# Designing an antibody against translation initiation factor IF-1

How does an antibody grip a surface that is both oily and charged? The site on translation initiation factor IF-1 from Verrucomicrobiota mixes hydrophobic strand residues with loops carrying acidic, basic and aromatic side chains. A binder must cover the nonpolar parts without stranding polar groups away from water.

Target sequence: MAREDAIKAEGSVVEALPNTVYRVELANGHQVMAHFKRRAMAREIRLVPGDKVILEMTPFDLSTGCIIWNQEKV

Starting antibody Fv: VH: QVQLVQSGAEVKKPGSSVKVSCKTSGGSFSNLNLNWVRQAPGQGPEWMGRVTLVFDMINYAQKFQGRITITADKSTSTAYMELSSLTSEDTAIYYCARKDPKLAKYALAYWGQGTLVTVSS VL: QSVLTQPPSASGTPGQRVTISCSGSSSNIGSYGANWYQHLPGTAPKLLMSSNDKRPSGVPARFSGSKSGTSASLAISGLRSEDEADYYCASPDRSSWAYVFGGGTKLTVL

Structure prediction before any mutation:
Amino acid sequence: MAREDAIKAEGSVVEALPNTVYRVELANGHQVMAHFKRRAMAREIRLVPGDKVILEMTPFDLSTGCIIWNQEKV
Amino acid sequence: QVQLVQSGAEVKKPGSSVKVSCKTSGGSFSNLNLNWVRQAPGQGPEWMGRVTLVFDMINYAQKFQGRITITADKSTSTAYMELSSLTSEDTAIYYCARKDPKLAKYALAYWGQGTLVTVSS
Amino acid sequence: QSVLTQPPSASGTPGQRVTISCSGSSSNIGSYGANWYQHLPGTAPKLLMSSNDKRPSGVPARFSGSKSGTSASLAISGLRSEDEADYYCASPDRSSWAYVFGGGTKLTVL
Repeated sequence: MAREDAIKAEGSVVEALPNTVYRVELANGHQVMAHFKRRAMAREIRLVPGDKVILEMTPFDLSTGCIIWNQEKV
Repeated sequence: QVQLVQSGAEVKKPGSSVKVSCKTSGGSFSNLNLNWVRQAPGQGPEWMGRVTLVFDMINYAQKFQGRITITADKSTSTAYMELSSLTSEDTAIYYCARKDPKLAKYALAYWGQGTLVTVSS
Repeated sequence: QSVLTQPPSASGTPGQRVTISCSGSSSNIGSYGANWYQHLPGTAPKLLMSSNDKRPSGVPARFSGSKSGTSASLAISGLRSEDEADYYCASPDRSSWAYVFGGGTKLTVL
């Protein structure tokens, strides 16, 4: 194994911010400034408040994270 | 004005345990990400483990797995590191440390004063 | 374990410029950059440089830092006798989710 997986946390979008950044709230109320990990997803997907996501975070900075999954809409 | 205040120096016999405390002030305890680092004489610092209170997570360095316990008490804003089965190789200064969100994203900017643990017969 | 590699010692005379190297890998310095600590006996380590080249408030401008790839460097210009100390580089490491440190460089001011 080259590396352990990062922290993965479920959350909901609270706010869309400039530069494809989103404020995400976790179940415990902690808020994270997040952006899509992959550029293709950031270009194609626009999230709104209430959308569910999974974040990837590091133990070195709990204020930011990467969106690695989002719930698709119909 | 984040401040980390550690318990006093200890002298321990081989085979015993030590529990070092780190009382925090001047920052949010609920968002505590506190690291334990030790430094033995003539050696570089060595990361031992971390508590991440936001996620109720505790992580240990593989070297100490099985003999280290890290805990935190929200009511007293105090974290603890306990190391068991002590040997003379565990003689070191033990520090607690945390980052400064304003200064740098990843740096451990605030350090406790250190707790000298001496393991001798 | 010293994951990051530093020379064990360095020296200079007052007024000179001294550099201290630090060698890491893609999982630490390459991903997160380097931090530097000054350590005087009997005191806690003092953060001297963060994010390669960011100097905390109260650190003299004669201290500077840089990064190239997976290596970092600390420079001290206008060397002074009070700069005699141990210097450690450090970085987060994504392969272990730990903070990793160098073995330290003892700086002697001649």

All structures and outcomes here are computer predictions, with nothing measured in a lab. H: and L: mark the antibody's heavy and light chains, each numbered sequentially, and unprefixed residues belong to the target. Each design is compared with the parent sequence, the best one so far.

1. Problem: H:Lys105 grazes Phe60 and Asp61, and L:Tyr99 rests against Phe60. What happens with H:Lys105 to Tyr and L:Tyr99 to Phe? Solution: The modelled interaction gets much weaker, with no reliable pose. Losing a positive charge near Asp61 may matter, though the lost hydroxyl could too.

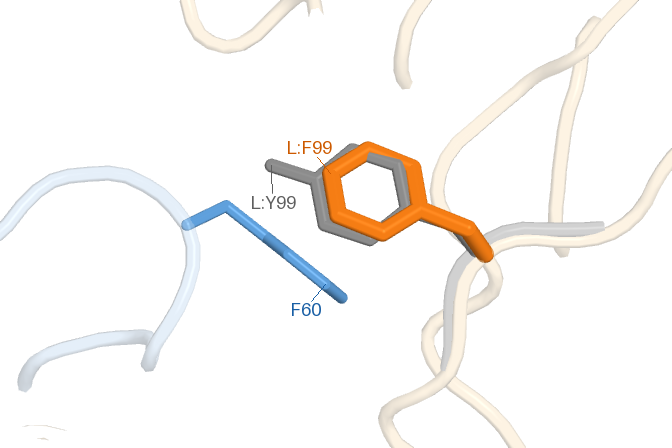
L:Tyr99 to Phe near Phe60, overlaid on the parent's pose, with the old side chain gray, the new one orange and the target blue. In every panel, a dashed line is a polar contact in that particular model; some don't hold up in repeat predictions, and the text doesn't count them.

2. Problem: L:Ala98, like H:Lys105, only brushes Phe60. How does H:Lys105 to His fare with L:Ala98 to Glu? Solution: Predicted affinity decreases sharply, and the model cannot place the antibody with confidence. Short and mostly neutral, histidine may be a poor substitute for lysine beside Asp61.

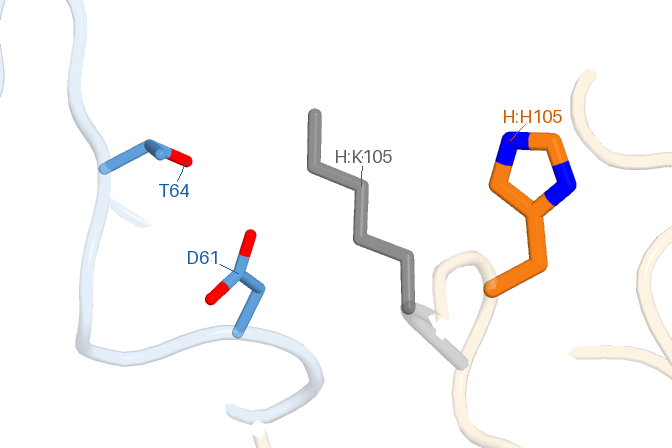
H:Lys105 to His near Asp61 and Thr64, overlaid on the parent's pose.

3. Problem: H:Thr52 leans on Leu62, while L:Ala98 skims Phe60. What about H:Thr52 to Pro with L:Ala98 to Val? Solution: The predicted effect is negative, and the binding geometry is uncertain. Proline restricts the backbone and removes its amide hydrogen, which could distort CDR-H2, but valine may also contribute.

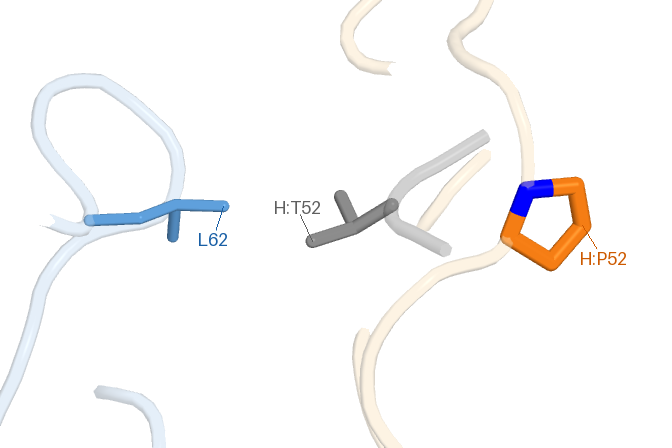
H:Thr52 to Pro beside Leu62, overlaid on the parent's pose.

4. Problem: H:Phe55 covers Ile7, Leu26 and Met57, and L:Tyr99 meets Phe60. What follows from H:Phe55 to Met and L:Tyr99 to Glu? Solution: Predicted binding is weaker, without a dependable pose. Both mutations remove a ring from a hydrophobic contact, so either could be responsible.

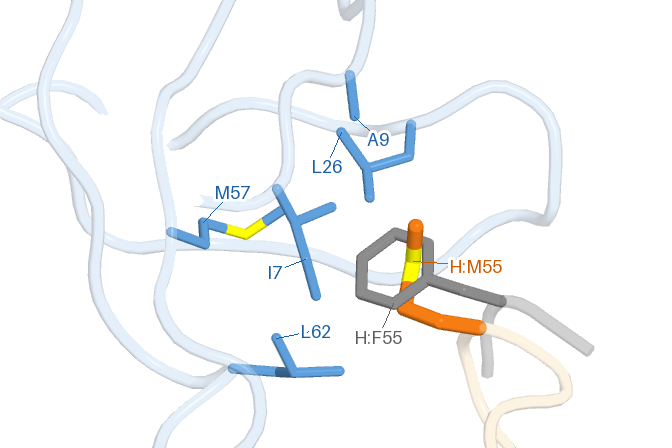
H:Phe55 to Met among Ile7, Ala9, Leu26, Met57 and Leu62.

5. Problem: L:Tyr32 lies against Phe60, and L:Ser95 just reaches Ala2 and Arg3. How do L:Tyr32 to Thr and L:Ser95 to Trp perform? Solution: The pair is expected to reduce affinity, and no clear pose emerges. Threonine may be too short to cover Phe60, or tryptophan may crowd the target's N-terminus.

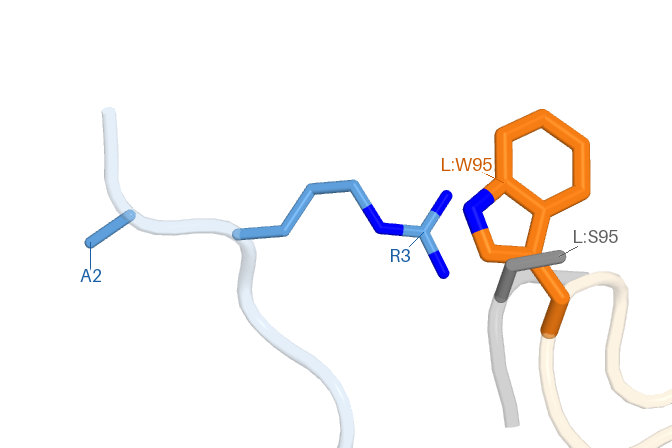
L:Ser95 to Trp near Ala2 and Arg3.

6. Problem: H:Leu34 has no steady target contact, whereas L:Trp97 spans Glu4 to Ala6 and Thr58 to Phe60 and hydrogen-bonds to the Asp5 backbone. What do H:Leu34 to Asn and L:Trp97 to Tyr do? Solution: Predicted affinity decreases greatly, leaving the pose unresolved. Tyrosine may be too small to bridge both loops, and asparagine could unsettle the antibody's own packing.

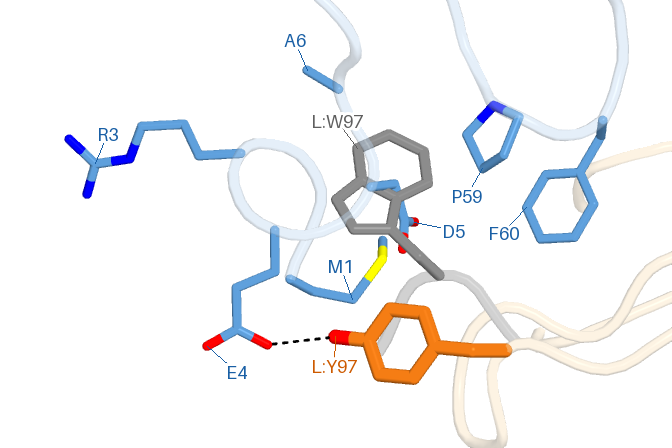
L:Trp97 to Tyr with Met1, Arg3 to Ala6, Pro59 and Phe60.

7. Problem: H:Thr52 touches Leu62, and H:Asn59 makes no consistent contact. What comes of H:Thr52 to Ile with H:Asn59 to Asp? Solution: The modelled interaction gets stronger, and this becomes the parent sequence. H:Ile52 reaches both Pro59 and Leu62, while H:Asp59 has no steady partner. H:Lys99 and H:Tyr106 pick up Asp61, and H:Phe55 loses Ile7. Replacing a hydroxyl with hydrocarbon plausibly suits this oily spot, though the two mutations share the credit.

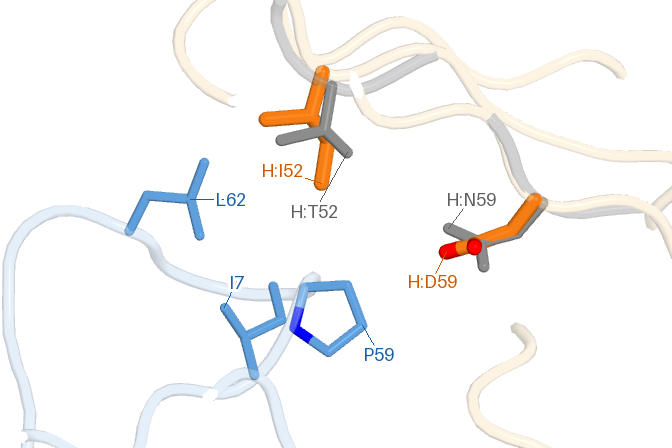
H:Thr52 to Ile and H:Asn59 to Asp with Ile7, Pro59 and Leu62.

8. Problem: H:Met57 sits against Ile7. What does H:Met57 to Leu do alone? Solution: Predicted affinity increases, so the mutation is carried forward. H:Leu57 keeps Ile7, H:Gln62 gains a hydrogen bond to the Met1 backbone, and H:Lys99 shifts from Asp61 to Phe60, bonding to its backbone. L:Trp97 releases Glu4. The less flexible leucine may seat the loop better, although its own contact does not explain the gain.

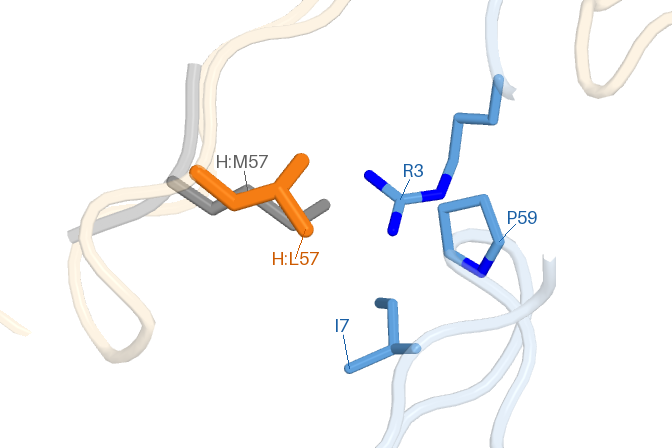
H:Met57 to Leu with Arg3, Ile7 and Pro59.

9. Problem: L:Trp97 now contacts Arg3, Asp5, Ala6 and Thr58 to Phe60, with L:Ala98 at the edge of Phe60. How about L:Trp97 to Arg and L:Ala98 to Trp? Solution: The predicted effect is strongly negative, with no trustworthy pose. Arginine brings positive charge near Arg3, and a tryptophan one position along probably cannot fill the vacated space.

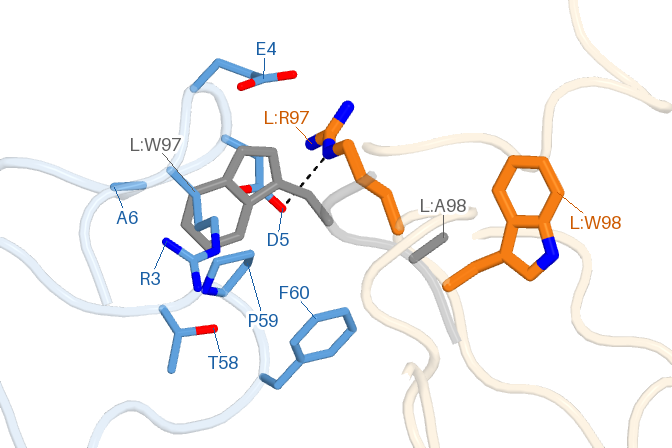
L:Trp97 to Arg and L:Ala98 to Trp with Arg3 to Ala6 and Thr58 to Phe60.

10. Problem: H:Tyr106 contacts Phe60 and Asp61, and L:Trp97 links two target loops. What results from H:Tyr106 to Leu plus L:Trp97 to Thr? Solution: Predicted binding is far weaker, and the complex cannot be placed reliably. Two rings leave the neighbourhood of Phe60, probably taking much of its cover with them.

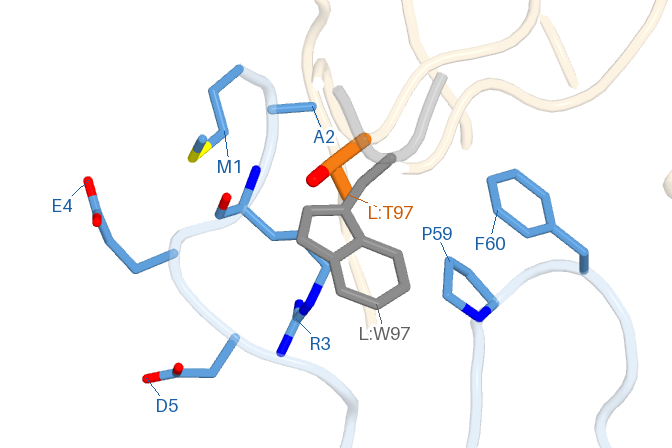
L:Trp97 to Thr with Met1 to Asp5, Pro59 and Phe60, overlaid on the parent's pose.

11. Problem: L:Ser96 shares a backbone-to-backbone hydrogen bond with Ala2. What is the effect of L:Ser96 to Thr? Solution: This single mutation is expected to reduce affinity greatly. The threonine's backbone bonds to Arg3 instead. H:Phe55 regains Ile7, but three contacts vanish: H:Trp47 with Ala2, H:Asp59 with Arg3 and H:Gln62 with Met1. The added methyl appears to dislodge the target's N-terminus.

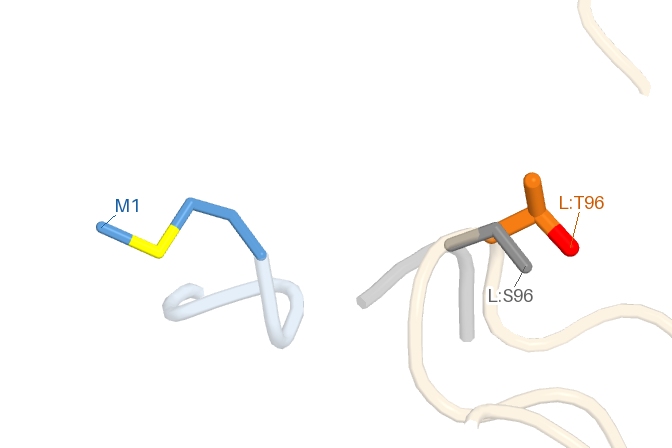
L:Ser96 to Thr near Met1.

12. Problem: The H:Val54 backbone hydrogen-bonds to Asn28, and L:Pro92 adjoins Phe60. What changes with H:Val54 to Asn and L:Pro92 to Thr? Solution: The modelled interaction gets considerably weaker. Both contacts survive, and H:Phe55 and H:Leu57 add packing, but the same three N-terminal contacts disappear. Losing proline may loosen CDR-L3, though the local contacts leave the cause unclear.

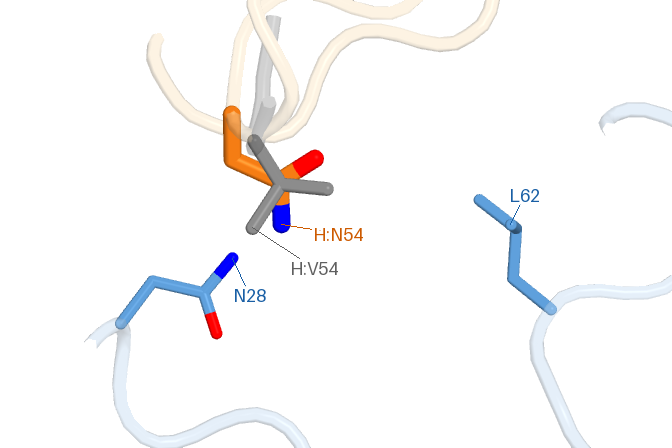
H:Val54 to Asn with Asn28 and Leu62.

13. Problem: H:Ser30 has no stable target partner, and L:Tyr32 flanks Phe60. How do H:Ser30 to Asn and L:Tyr32 to Leu fare? Solution: Predicted affinity decreases steeply, and the pose is in doubt. Together with design 5, this suggests that L:Tyr32's ring matters, although neither design isolates it.

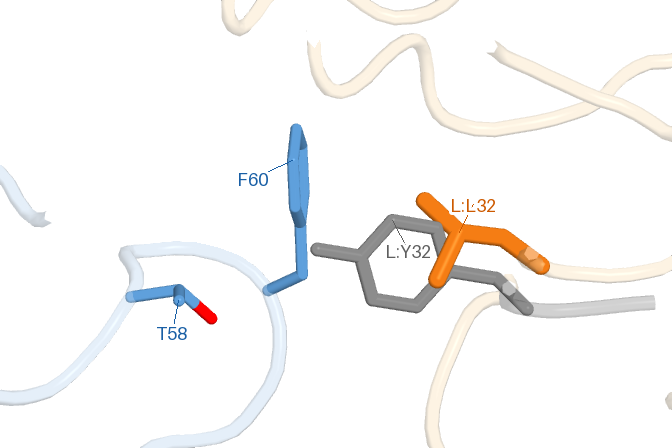
L:Tyr32 to Leu near Thr58 and Phe60.

14. Problem: H:Phe55 nestles against Leu26, Met57 and Leu62, while L:Asp93 glances off Phe60. What about H:Phe55 to Tyr with L:Asp93 to Phe? Solution: Predicted binding is much weaker, and the model settles on no convincing arrangement. Burying a hydroxyl among hydrophobic residues could be costly, as could added bulk in CDR-L3.

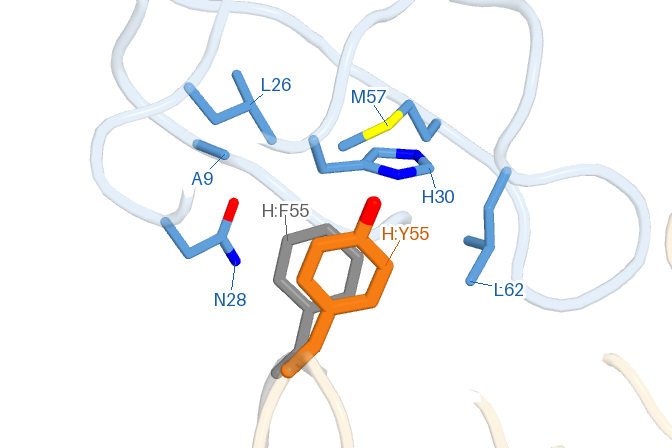
H:Phe55 to Tyr with Ala9, Leu26, Asn28, His30, Met57 and Leu62, overlaid on the parent's pose.

15. Problem: In the current parent, H:Asp59 forms a salt bridge with Arg3, and H:Lys105 forms one with Asp61. What do H:Asp59 to Asn and H:Lys105 to Arg bring? Solution: The predicted effect is heavily negative. H:Arg105 keeps its salt bridge and adds a hydrogen bond to Thr64. H:Asn59, however, lets go of Arg3, and contacts to Met1 and Ala2 are lost too. The missing negative charge is the likelier cause.

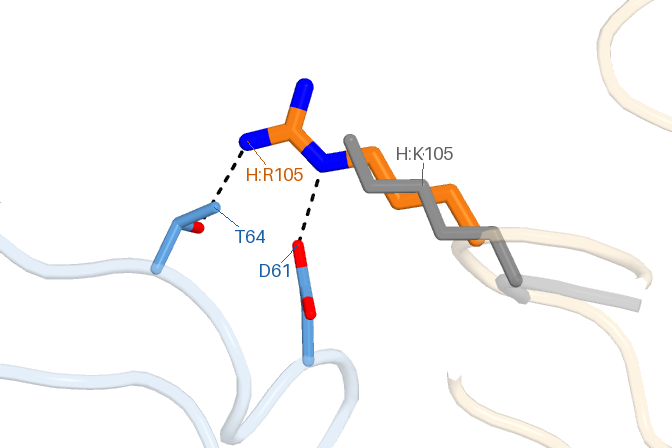
H:Lys105 to Arg with Asp61 and Thr64.

16. Problem: L:Ala98 scarcely meets Phe60, while L:Tyr99 presses against it. What happens with L:Ala98 to Glu and L:Tyr99 to Trp? Solution: The pair is expected to enhance affinity, and both are kept. L:Glu98 touches Ala2 and hydrogen-bonds to its backbone, while L:Trp99 holds Phe60. H:Gln62 adds packing on Met1, H:Phe55 recovers Ile7, and H:Lys99 trades its Phe60 hydrogen bond for Asp61. A firmer N-terminal anchor and a broader ring may both help. Design 2 also contained L:Glu98, so its loss may reflect H:His105 or the earlier parent.

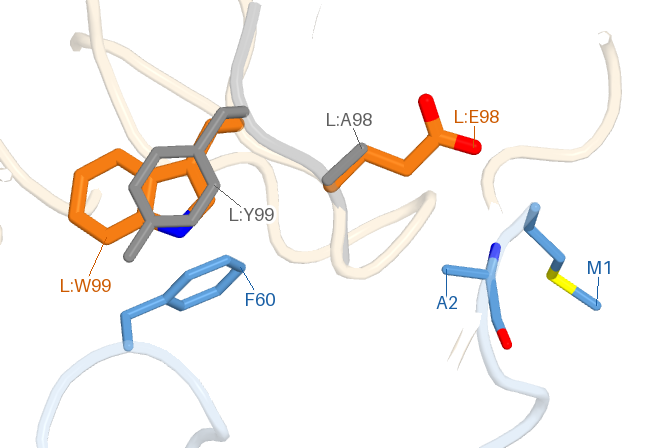
L:Ala98 to Glu and L:Tyr99 to Trp with Met1, Ala2 and Phe60.

Design 16 is the best overall, combining H:Ile52, H:Leu57, H:Asp59, L:Glu98 and L:Trp99. Its predicted binding is far stronger than the starting antibody's, and its modelled interface is moderately confident.

Final sequence: VH: QVQLVQSGAEVKKPGSSVKVSCKTSGGSFSNLNLNWVRQAPGQGPEWMGRVILVFDLIDYAQKFQGRITITADKSTSTAYMELSSLTSEDTAIYYCARKDPKLAKYALAYWGQGTLVTVSS VL: QSVLTQPPSASGTPGQRVTISCSGSSSNIGSYGANWYQHLPGTAPKLLMSSNDKRPSGVPARFSGSKSGTSASLAISGLRSEDEADYYCASPDRSSWEWVFGGGTKLTVL

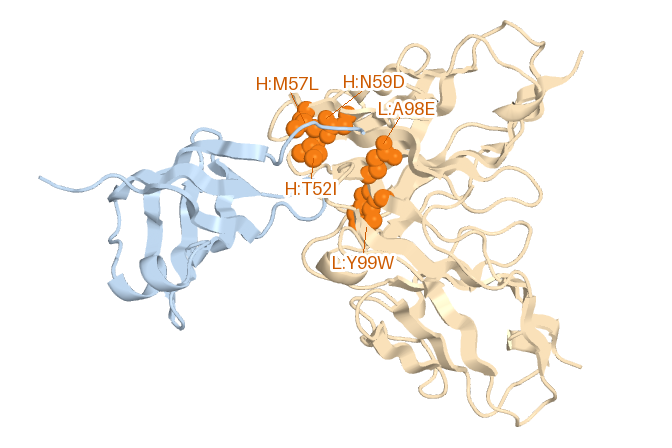
The final complex, with the target pale blue, the antibody pale orange and the mutated side chains as orange spheres.

What does this target want? The predictions favor rings around Phe60, supplied by L:Tyr32, L:Trp97, L:Trp99 and H:Tyr106, with L:Trp97 also reaching the N-terminal loop. The patch of Ile7, Leu26, Met57, Pro59 and Leu62 suits the nonpolar H:Ile52, H:Phe55 and H:Leu57. Charges are best paired: H:Asp59 with Arg3, and H:Lys99 and H:Lys105 near Asp61. The Met1 and Ala2 backbone takes hydrogen bonds from H:Gln62, L:Glu98 and a small, unbranched L:Ser96.

The predictions argue against shrinking the rings around Phe60, replacing H:Phe55, neutralizing H:Asp59 or H:Lys105, and branching at L:Ser96. Only the last was tested alone, so the others remain inferences from paired mutations.